The binder covers a surface with two kinds of chemistry: a hydrophobic patch around a short helix, and beside it a run of strands and loops rich in acidic side chains, with an arginine bordering each part. The surface belongs to a DUF2442 domain-containing protein from Hyphomicrobiales.

Target sequence: MPRLAAARPLAGLSVAVDWAEGPRRGRSEIIDLSPLIGQFRIYAPLRDDPALFADLVLADEGETLEWDGGRIDMAATSVERLAEEQMTGADFEAFLRRNNLTRHAAAAELGRSLRAIQGYVASQSPIPRVVALACRGFEAGKHAGSSSP

Starting design, a helical minibinder of 93 residues: MSEERREKLEEFREELEEMQEEAREIKKNSPDGEGPIKKLMEKFEKLVKFVEKNGLETPETMFELQHLFHRIERLYRRYKKRKEEEERRRRRR

Co-folded model of the target and the binder:
């Protein structure tokens, strides 16, 4: 069961978290919650109320994020899923290396300019979500099409 | 969307909100027995059946059900921890 040791609200519906337990134990990272907050109506009050979002509390021994006195909550498992879908610049560089892709080859495979690819590698922020999903789609297609000789 | 399906979704959301409020009250009041939590879980099971019978499964309704279920599970865990602490204190007397 994933658990958070700390969570701090940031601008843009993001949170800075420290993981206490689970696959991401020991990591400190910034996670954009907006895909979930934007998708489901139970989070609608957070979209237009930065002060309410900032009133974030960690609850249930780190298993839950709460707002509005507990009226609104988000499970740490949901936060973990969002974190797994994100890619940092370092994650993207590791993706290139494990797939033996030069930056030029990655530009061709992902349908991006070389300048964009170089920007992702250097990024201090998560790379665009659509690019992160494309990277996962590339690897899923590569493994699905592979067979042992 | 049919008018009948829309009416059933409204019934779902009204019941869901009532159950969310009930869960918040249980957490606030910290009842001495697990009876209120059990009753809320029974209502939840009926709500799941209502969704299945009326074909209301969507990504949104399934997420809302999962969210409520996890809230009820947290009530159980909180209750059990409180009772274990109370029992430990009684044995120290």
């Amino acid at each position: 069961m994933p658990r958070l040791a700390a969570a701090r609200p940031l601008a843009g519906l993001s949170v800075a978290v420290d993981w206490a337990e689970g696959p991401r134990r020991g990591r400190s990272e910034i996670i954009d919650l907006s895909p979930l907050i934007g998708q489901f109506r139970i989070y609608a009050p957070l979209r237009d109320d930065p002060a309410l979002f900032a009133d974030l509390v960690l609850a249930d021994e780190g298993e839950t994020l709460e707002w509005d006195g507990g009226r609104i909550d988000m499970a740490a498992t949901s936060v973990e899923r969002l974190a797994e879908e994100q890619m940092t610049g370092a994650d993207f560089e590791a993706f290139l290396r494990r797939n033996n892709l030069t930056r030029h080859a990655a530009a061709a495979e992902l349908g991006r300019s070389l300048r964009a690819i170089q920007g992702y590698v250097a990024s201090q922020s998560p790379i665009p979500r659509v690019v992160a999903l494309a990277c996962r789609g590339f690897e899923a297609g590569k493994h699905a099409g592979s067979s042992s000789p | 969307m049919s008018e009948e399906r829309r009416e059933k979704l409204e019934e779902f959301r009204e019941e869901l909100e009532e159950m969310q409020e009930e869960a918040r009250e249980i957490k606030k009041n910290s009842p001495d027995g697990e009876g209120p939590i059990k009753k809320l879980m029974e209502k939840f099971e009926k709500l799941v059946k209502f969704v299945e019978k009326n074909g209301l499964e969507t990504p949104e309704t399934m997420f809302e059900l999962q969210h409520l279920f996890h809230r009820i599970e947290r009530l159980y865990r909180r209750y059990k921890k409180r009772k274990e602490e109370e029992e430990r204190r009684r044995r120290r007397r």

All structures and effects described here come from computational prediction, not measurement.

The hydrophobic patch includes target Leu36, Phe40, Ile42 and Tyr43, and the acidic region includes target Asp60, Glu61, Glu63, Glu66 and Asp73. The binder's third helix spans both, while its first helix passes target Arg41 and Arg71. Each candidate is made from the best design so far and compared with it, and every swap is in the binder.

The first candidate changes Phe63 to Glu, Glu64 to Lys and Arg74 to Ile, all in the third helix. Phe63 rests against target Phe40, Ile42 and Tyr43, Glu64 grazes target Arg41 and Ile42, and Arg74 forms salt bridges with target Asp60 and Asp73. The result is a poorer predicted binder, with no reliable placement on the target. Putting charge into the hydrophobic patch and removing it from the acidic region could both contribute, but the effects cannot be separated.

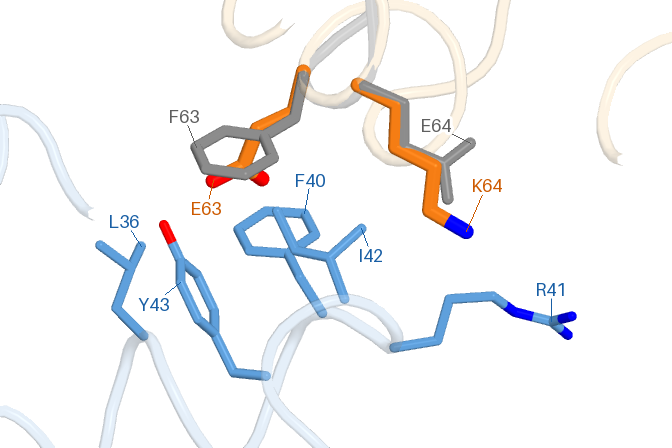
Phe63 to Glu and Glu64 to Lys near target Phe40, Arg41, Ile42 and Tyr43, with old side chains in gray, new ones in orange and target residues in blue. In every panel, a dashed line is a polar contact in that particular model; the text follows the consensus of the predictions, so the two can differ.

Next come Lys27 to Phe, Glu60 to Lys and Phe63 to Gln. Lys27, in the first helix, pairs with target Glu66, while binder Glu60 and Phe63 both lean on target Phe40. The combination is computed to be unfavorable, and its binding mode is uncertain. Losing the ring at 63 is one plausible cause, though a salt bridge is removed and a charge reversed along with it.

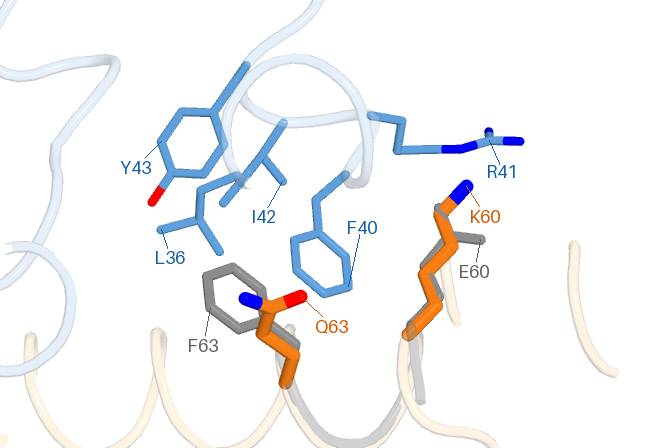
Phe63 to Gln and Glu60 to Lys beside target Phe40, Arg41, Ile42 and Tyr43.

Binder Arg71 to Lys alters a third-helix residue that forms a salt bridge with target Asp73 and a hydrogen bond to the backbone of target Gly70. This candidate is predicted to bind more tightly and becomes the best design so far. Lysine keeps the salt bridge without the hydrogen bond. Its smaller charged group may fit more easily, but the contacts alone do not explain the gain.

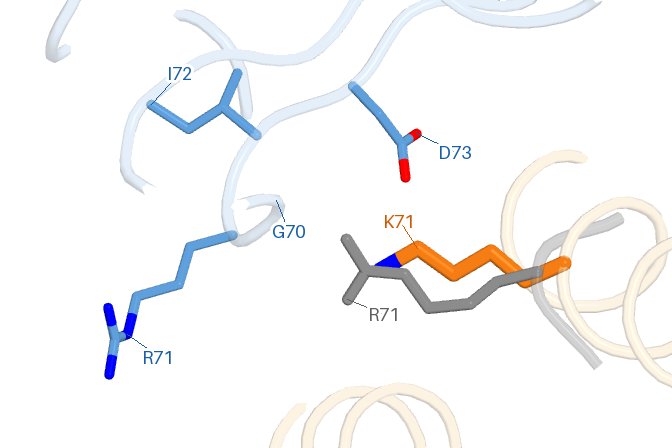
Binder Arg71 to Lys next to target Gly70, Arg71, Ile72 and Asp73.

One helical turn away, His67 to Phe replaces a ring that lies on target Ile42 and hydrogen bonds to the side chain and backbone of target Asp73. The swap is expected to hurt badly, and no dependable arrangement of the complex emerges. Phenylalanine cannot make those hydrogen bonds, which this version of the binder may rely on to stay in register.

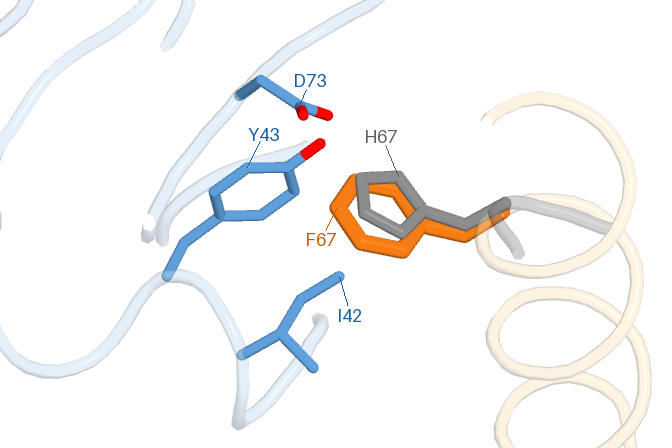
His67 to Phe among target Ile42, Tyr43 and Asp73.

Lys81 to Tyr changes a residue farther along the third helix, where it pairs with target Glu61. Predicted binding is about the same, so the lysine stays. Tyrosine finds no lasting contact, which suggests that this peripheral salt bridge is worth little, as is common for ion pairs exposed to water.

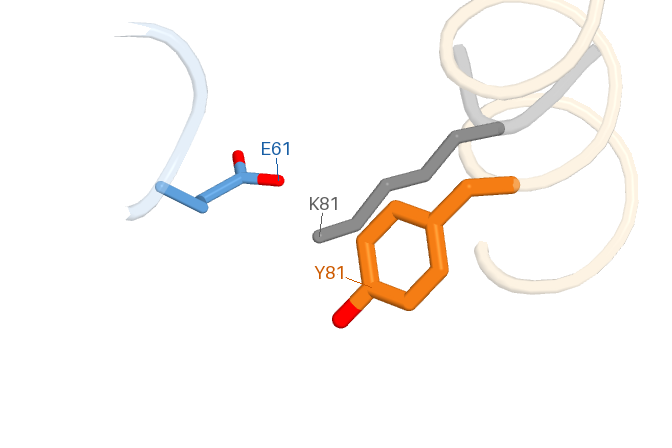
Lys81 to Tyr near target Glu61.

Phe63 to Tyr adds a hydroxyl to the ring that now sits against target Leu36, Phe40, Ile42 and Tyr43. It is computed to be roughly neutral and is not carried forward. Tyrosine touches the same residues and adds a hydrogen bond to target Tyr43. The ring appears to do the work, while the new bond may only repay the cost of taking the hydroxyl out of water.

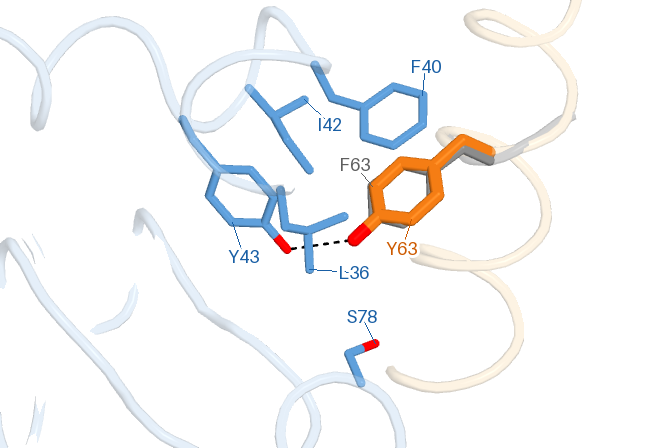
Phe63 to Tyr with target Leu36, Phe40, Ile42, Tyr43 and Ser78.

In the first helix, Arg13 to Asp reverses a positive charge that lies against the equally positive target Arg41. The candidate is predicted to bind more weakly and cannot be placed with confidence. Charge alone would suggest the opposite. Aspartate may be too short to pair well from here, and it is also a poor helix former.

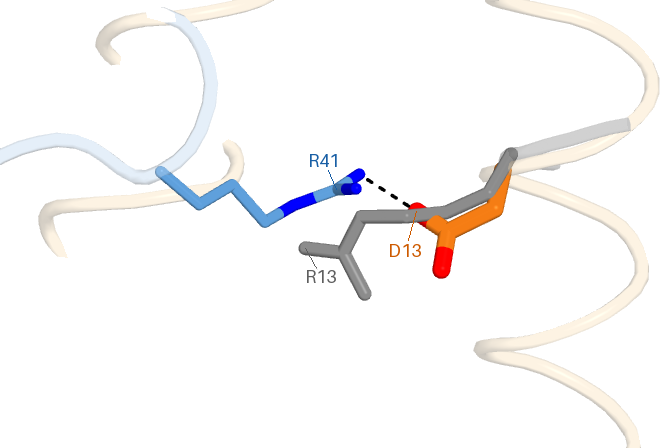
Arg13 to Asp opposite target Arg41.

Arg77 to Val puts a small branched side chain where the third helix has a salt bridge to target Glu63. This is predicted to destabilize the complex. Valine makes no consistent contact with the target, so the lost ion pair is the likely cost, perhaps with some loss of helix stability.

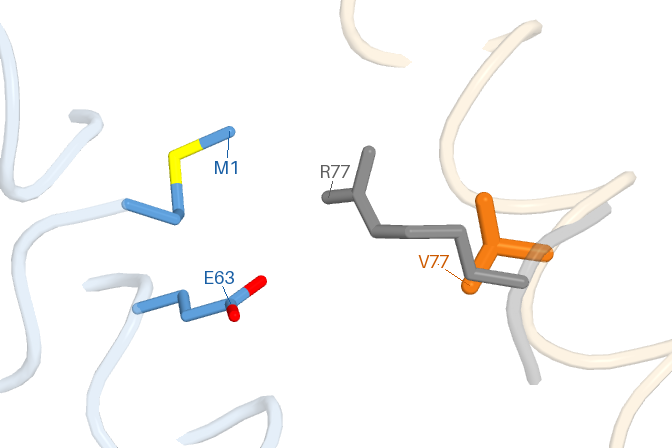
Arg77 to Val with target Met1 and Glu63.

Another candidate combines Arg13 to Glu, Arg24 to Tyr and Pro59 to Glu. Binder Arg13 and Arg24 lie against the like charges of target Arg41 and Arg71, respectively, and Pro59 just brushes target Phe40. Together the swaps are computed to be favorable, and all three are carried forward. Glu13 forms a salt bridge with target Arg41, Tyr24 rests on target Gly69 and Arg71, and Glu59 hydrogen bonds to target Gln39. Elsewhere, binder Glu21 pairs with target Arg71, binder Lys71 bonds to that residue's backbone, and binder Arg78 pairs with target Asp60. Relief of repulsion is a reasonable explanation, with glutamate reaching farther than aspartate could, but no single swap can claim the gain.

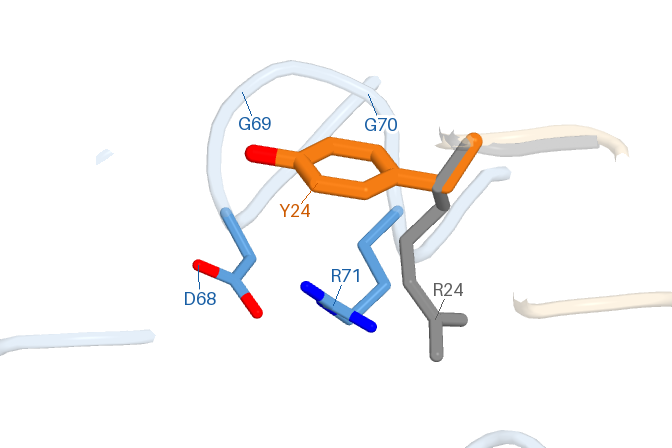
Arg24 to Tyr beside target Asp68, Gly69, Gly70 and Arg71.

Gln20 to Leu changes a first-helix residue in only glancing contact with target Ile42. The swap is expected to help, and it joins the best design so far. Leucine also does little more than graze Ile42, and binder His67 loses its hydrogen bonds to target Asp73, so the contacts offer no clear explanation. Leucine might steady the helix or suit the rim of the hydrophobic patch.

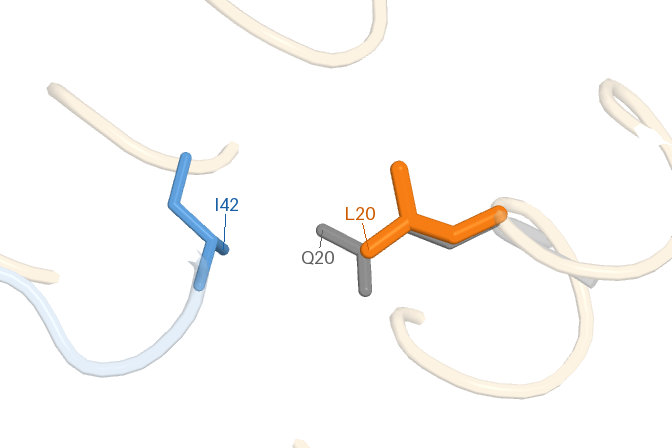
Gln20 to Leu near target Ile42.

Glu59 to Leu, Glu60 to Asn and Arg74 to Pro are then tried together. Glu59 hydrogen bonds to target Gln39, Glu60 lies against target Arg41, and Arg74 pairs with target Asp60 and Asp73. This is a much poorer predicted binder, without a well-defined position on the target. Proline removes a well-matched charge and probably distorts the third helix, although the other swaps may share the blame.

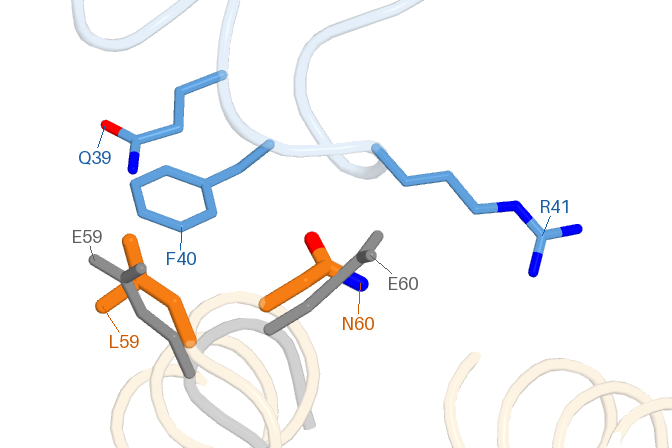
Glu60 to Asn and Glu59 to Leu by target Gln39, Phe40 and Arg41.

A related candidate carries Glu60 to Leu, Arg74 to Tyr and Arg78 to His. Glu60 and Arg74 have the partners just described, and Arg78 forms salt bridges with target Asp60 and Glu66. The set is predicted to destabilize the complex greatly, leaving its geometry unresolved. Stripping positive charge from the face over the acidic region is a likely cause, though neither arginine is tested alone.

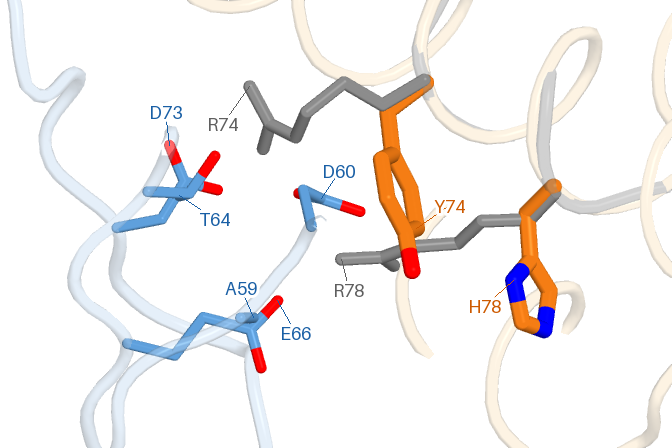
Arg74 to Tyr and Arg78 to His over target Asp60, Thr64, Glu66 and Asp73.

Phe63 to Met offers a flexible hydrophobic chain in place of the ring on target Leu36, Phe40, Ile42 and Tyr43. With this swap alone, the design is predicted to bind far more weakly and has no convincing docked position. Hydrophobicity is apparently not enough, and the patch seems to need a broad, rigid ring.

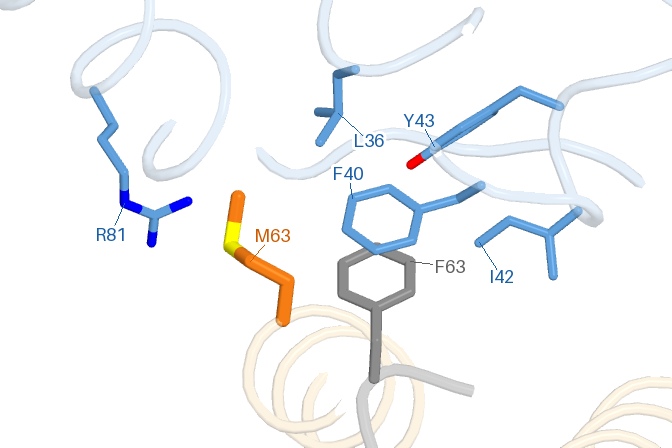
Phe63 to Met with target Leu36, Phe40, Ile42, Tyr43 and Arg81.

The next set is Glu13 to Arg, Tyr24 to Phe and Phe63 to Thr. Glu13 pairs with target Arg41, Tyr24 covers target Gly70 and Arg71, and Phe63 occupies the hydrophobic patch. These swaps are computed to be strongly unfavorable. Arg13 again faces a like charge, and Thr63 reaches only target Phe40, whereas Phe24 keeps the tyrosine's contacts and adds target Gly69. That points to positions 13 and 63 as the likelier causes.

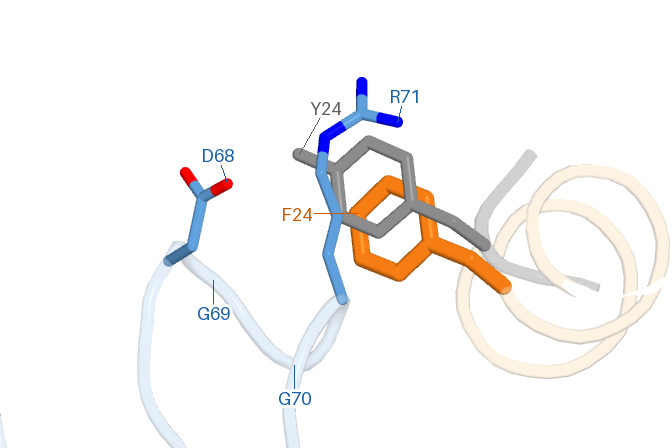
Tyr24 to Phe beside target Asp68, Gly69, Gly70 and Arg71.

Lys27 to Ser, His67 to Phe and Arg77 to Lys also come as a group. Lys27 pairs with target Glu66 and bonds to the backbone of target Gly69, His67 rests on target Ile42 and Asp73, and Arg77 pairs with target Glu63. The outcome is a better predicted binder, which becomes the best design so far. Ser27 has no regular partner, Lys77 keeps the salt bridge, and Phe67 adds target Tyr43 to the histidine's contacts. Binder Glu60 gains contact with target Phe40 and the backbone of target Arg41, and binder His70 meets target Ala75. Some packing is lost, including that of binder Phe63 on target Ile42.

Why does His67 to Phe fare so differently here? By this stage the histidine has already lost its hydrogen bonds to target Asp73, so replacing it may sacrifice little. The accompanying swaps could also account for the difference.

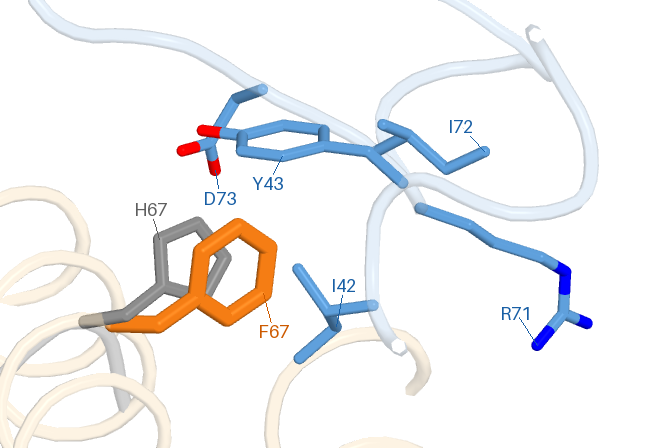
His67 to Phe among target Ile42, Tyr43, Arg71, Ile72 and Asp73.

Phe63 to Ala leaves a methyl group where the ring now meets target Leu36, Phe40 and Tyr43. This is expected to hurt severely, and the binder's position becomes uncertain. Even with Phe67 nearby, the patch apparently still needs a ring at 63.

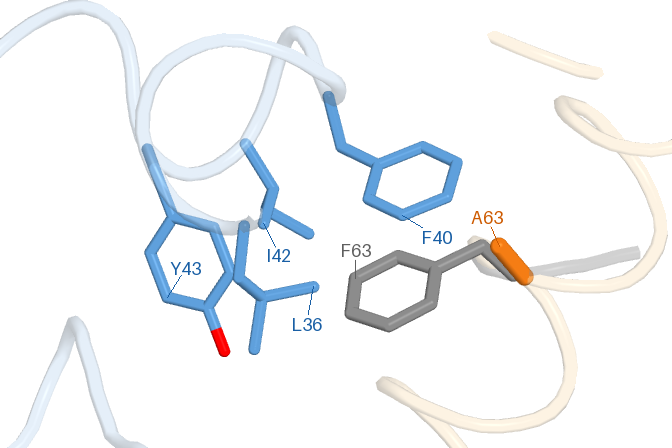
Phe63 to Ala facing target Leu36, Phe40, Ile42 and Tyr43.

Glu86 to Ala changes a residue near the end of the third helix that has no persistent contact with the target. Predicted binding is essentially unchanged, and the swap is not kept. Alanine finds no partner either, as fits a position outside the interface.

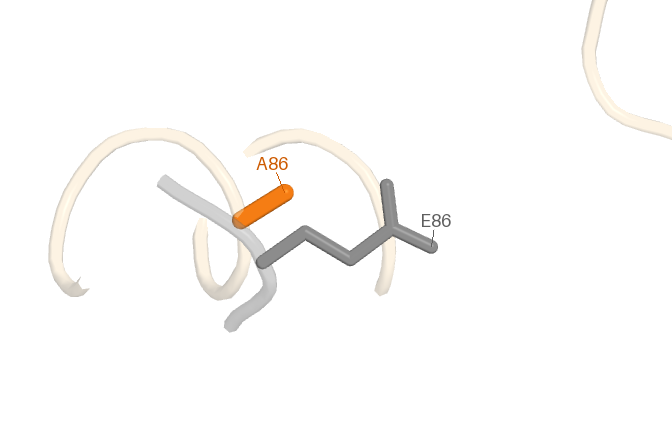
Glu86 to Ala, with no target residue close enough to draw.

The best design overall carries Arg13 to Glu, Gln20 to Leu, Arg24 to Tyr, Lys27 to Ser, Pro59 to Glu, His67 to Phe, Arg71 to Lys and Arg77 to Lys. It is a far better predicted binder than the starting design, and its interface is modelled with confidence.

Its sequence: MSEERREKLEEFEEELEEMLEEAYEISKNSPDGEGPIKKLMEKFEKLVKFVEKNGLETEETMFELQFLFHKIERLYKRYKKRKEEEERRRRRR

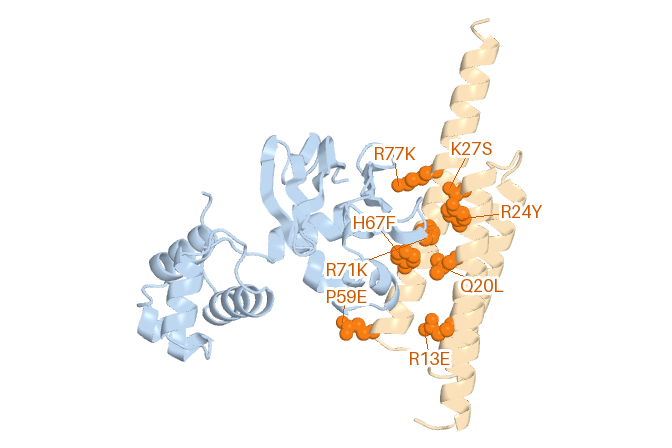
The whole final complex, with the target in pale blue, the binder in pale orange and side chains that differ from the start as orange spheres.

Against this target, the predictions most clearly favor an aromatic ring at binder position 63, lying on target Leu36, Phe40 and Tyr43. Phenylalanine and tyrosine serve about equally, while methionine and alanine do not. Phenylalanine at binder 67 can extend that packing, but its value depends on the rest of the design.

Over the acidic region, they favor positive side chains on the third helix: lysine at 71 for target Asp73, lysine or arginine at 77 for target Glu63 and, judging from grouped swaps, arginines at 74 and 78 for target Asp60, Glu66 and Asp73. Binder positions 81 and 86 appear to matter little. Around target Arg41 and Arg71 the preferred charge reverses. The best model has binder Glu13, Glu60 and Glu64 at the former and binder Glu21 and Tyr24 at the latter, with binder Glu59 bonding to target Gln39 and binder Leu20 near target Ile42.

The predictions argue against a nonaromatic residue at binder 63, aspartate at 13 and valine at 77. Less directly, they also disfavor positive charges facing the target's arginines, proline in the middle of the third helix, and loss of the basic residues over the center of the acidic region.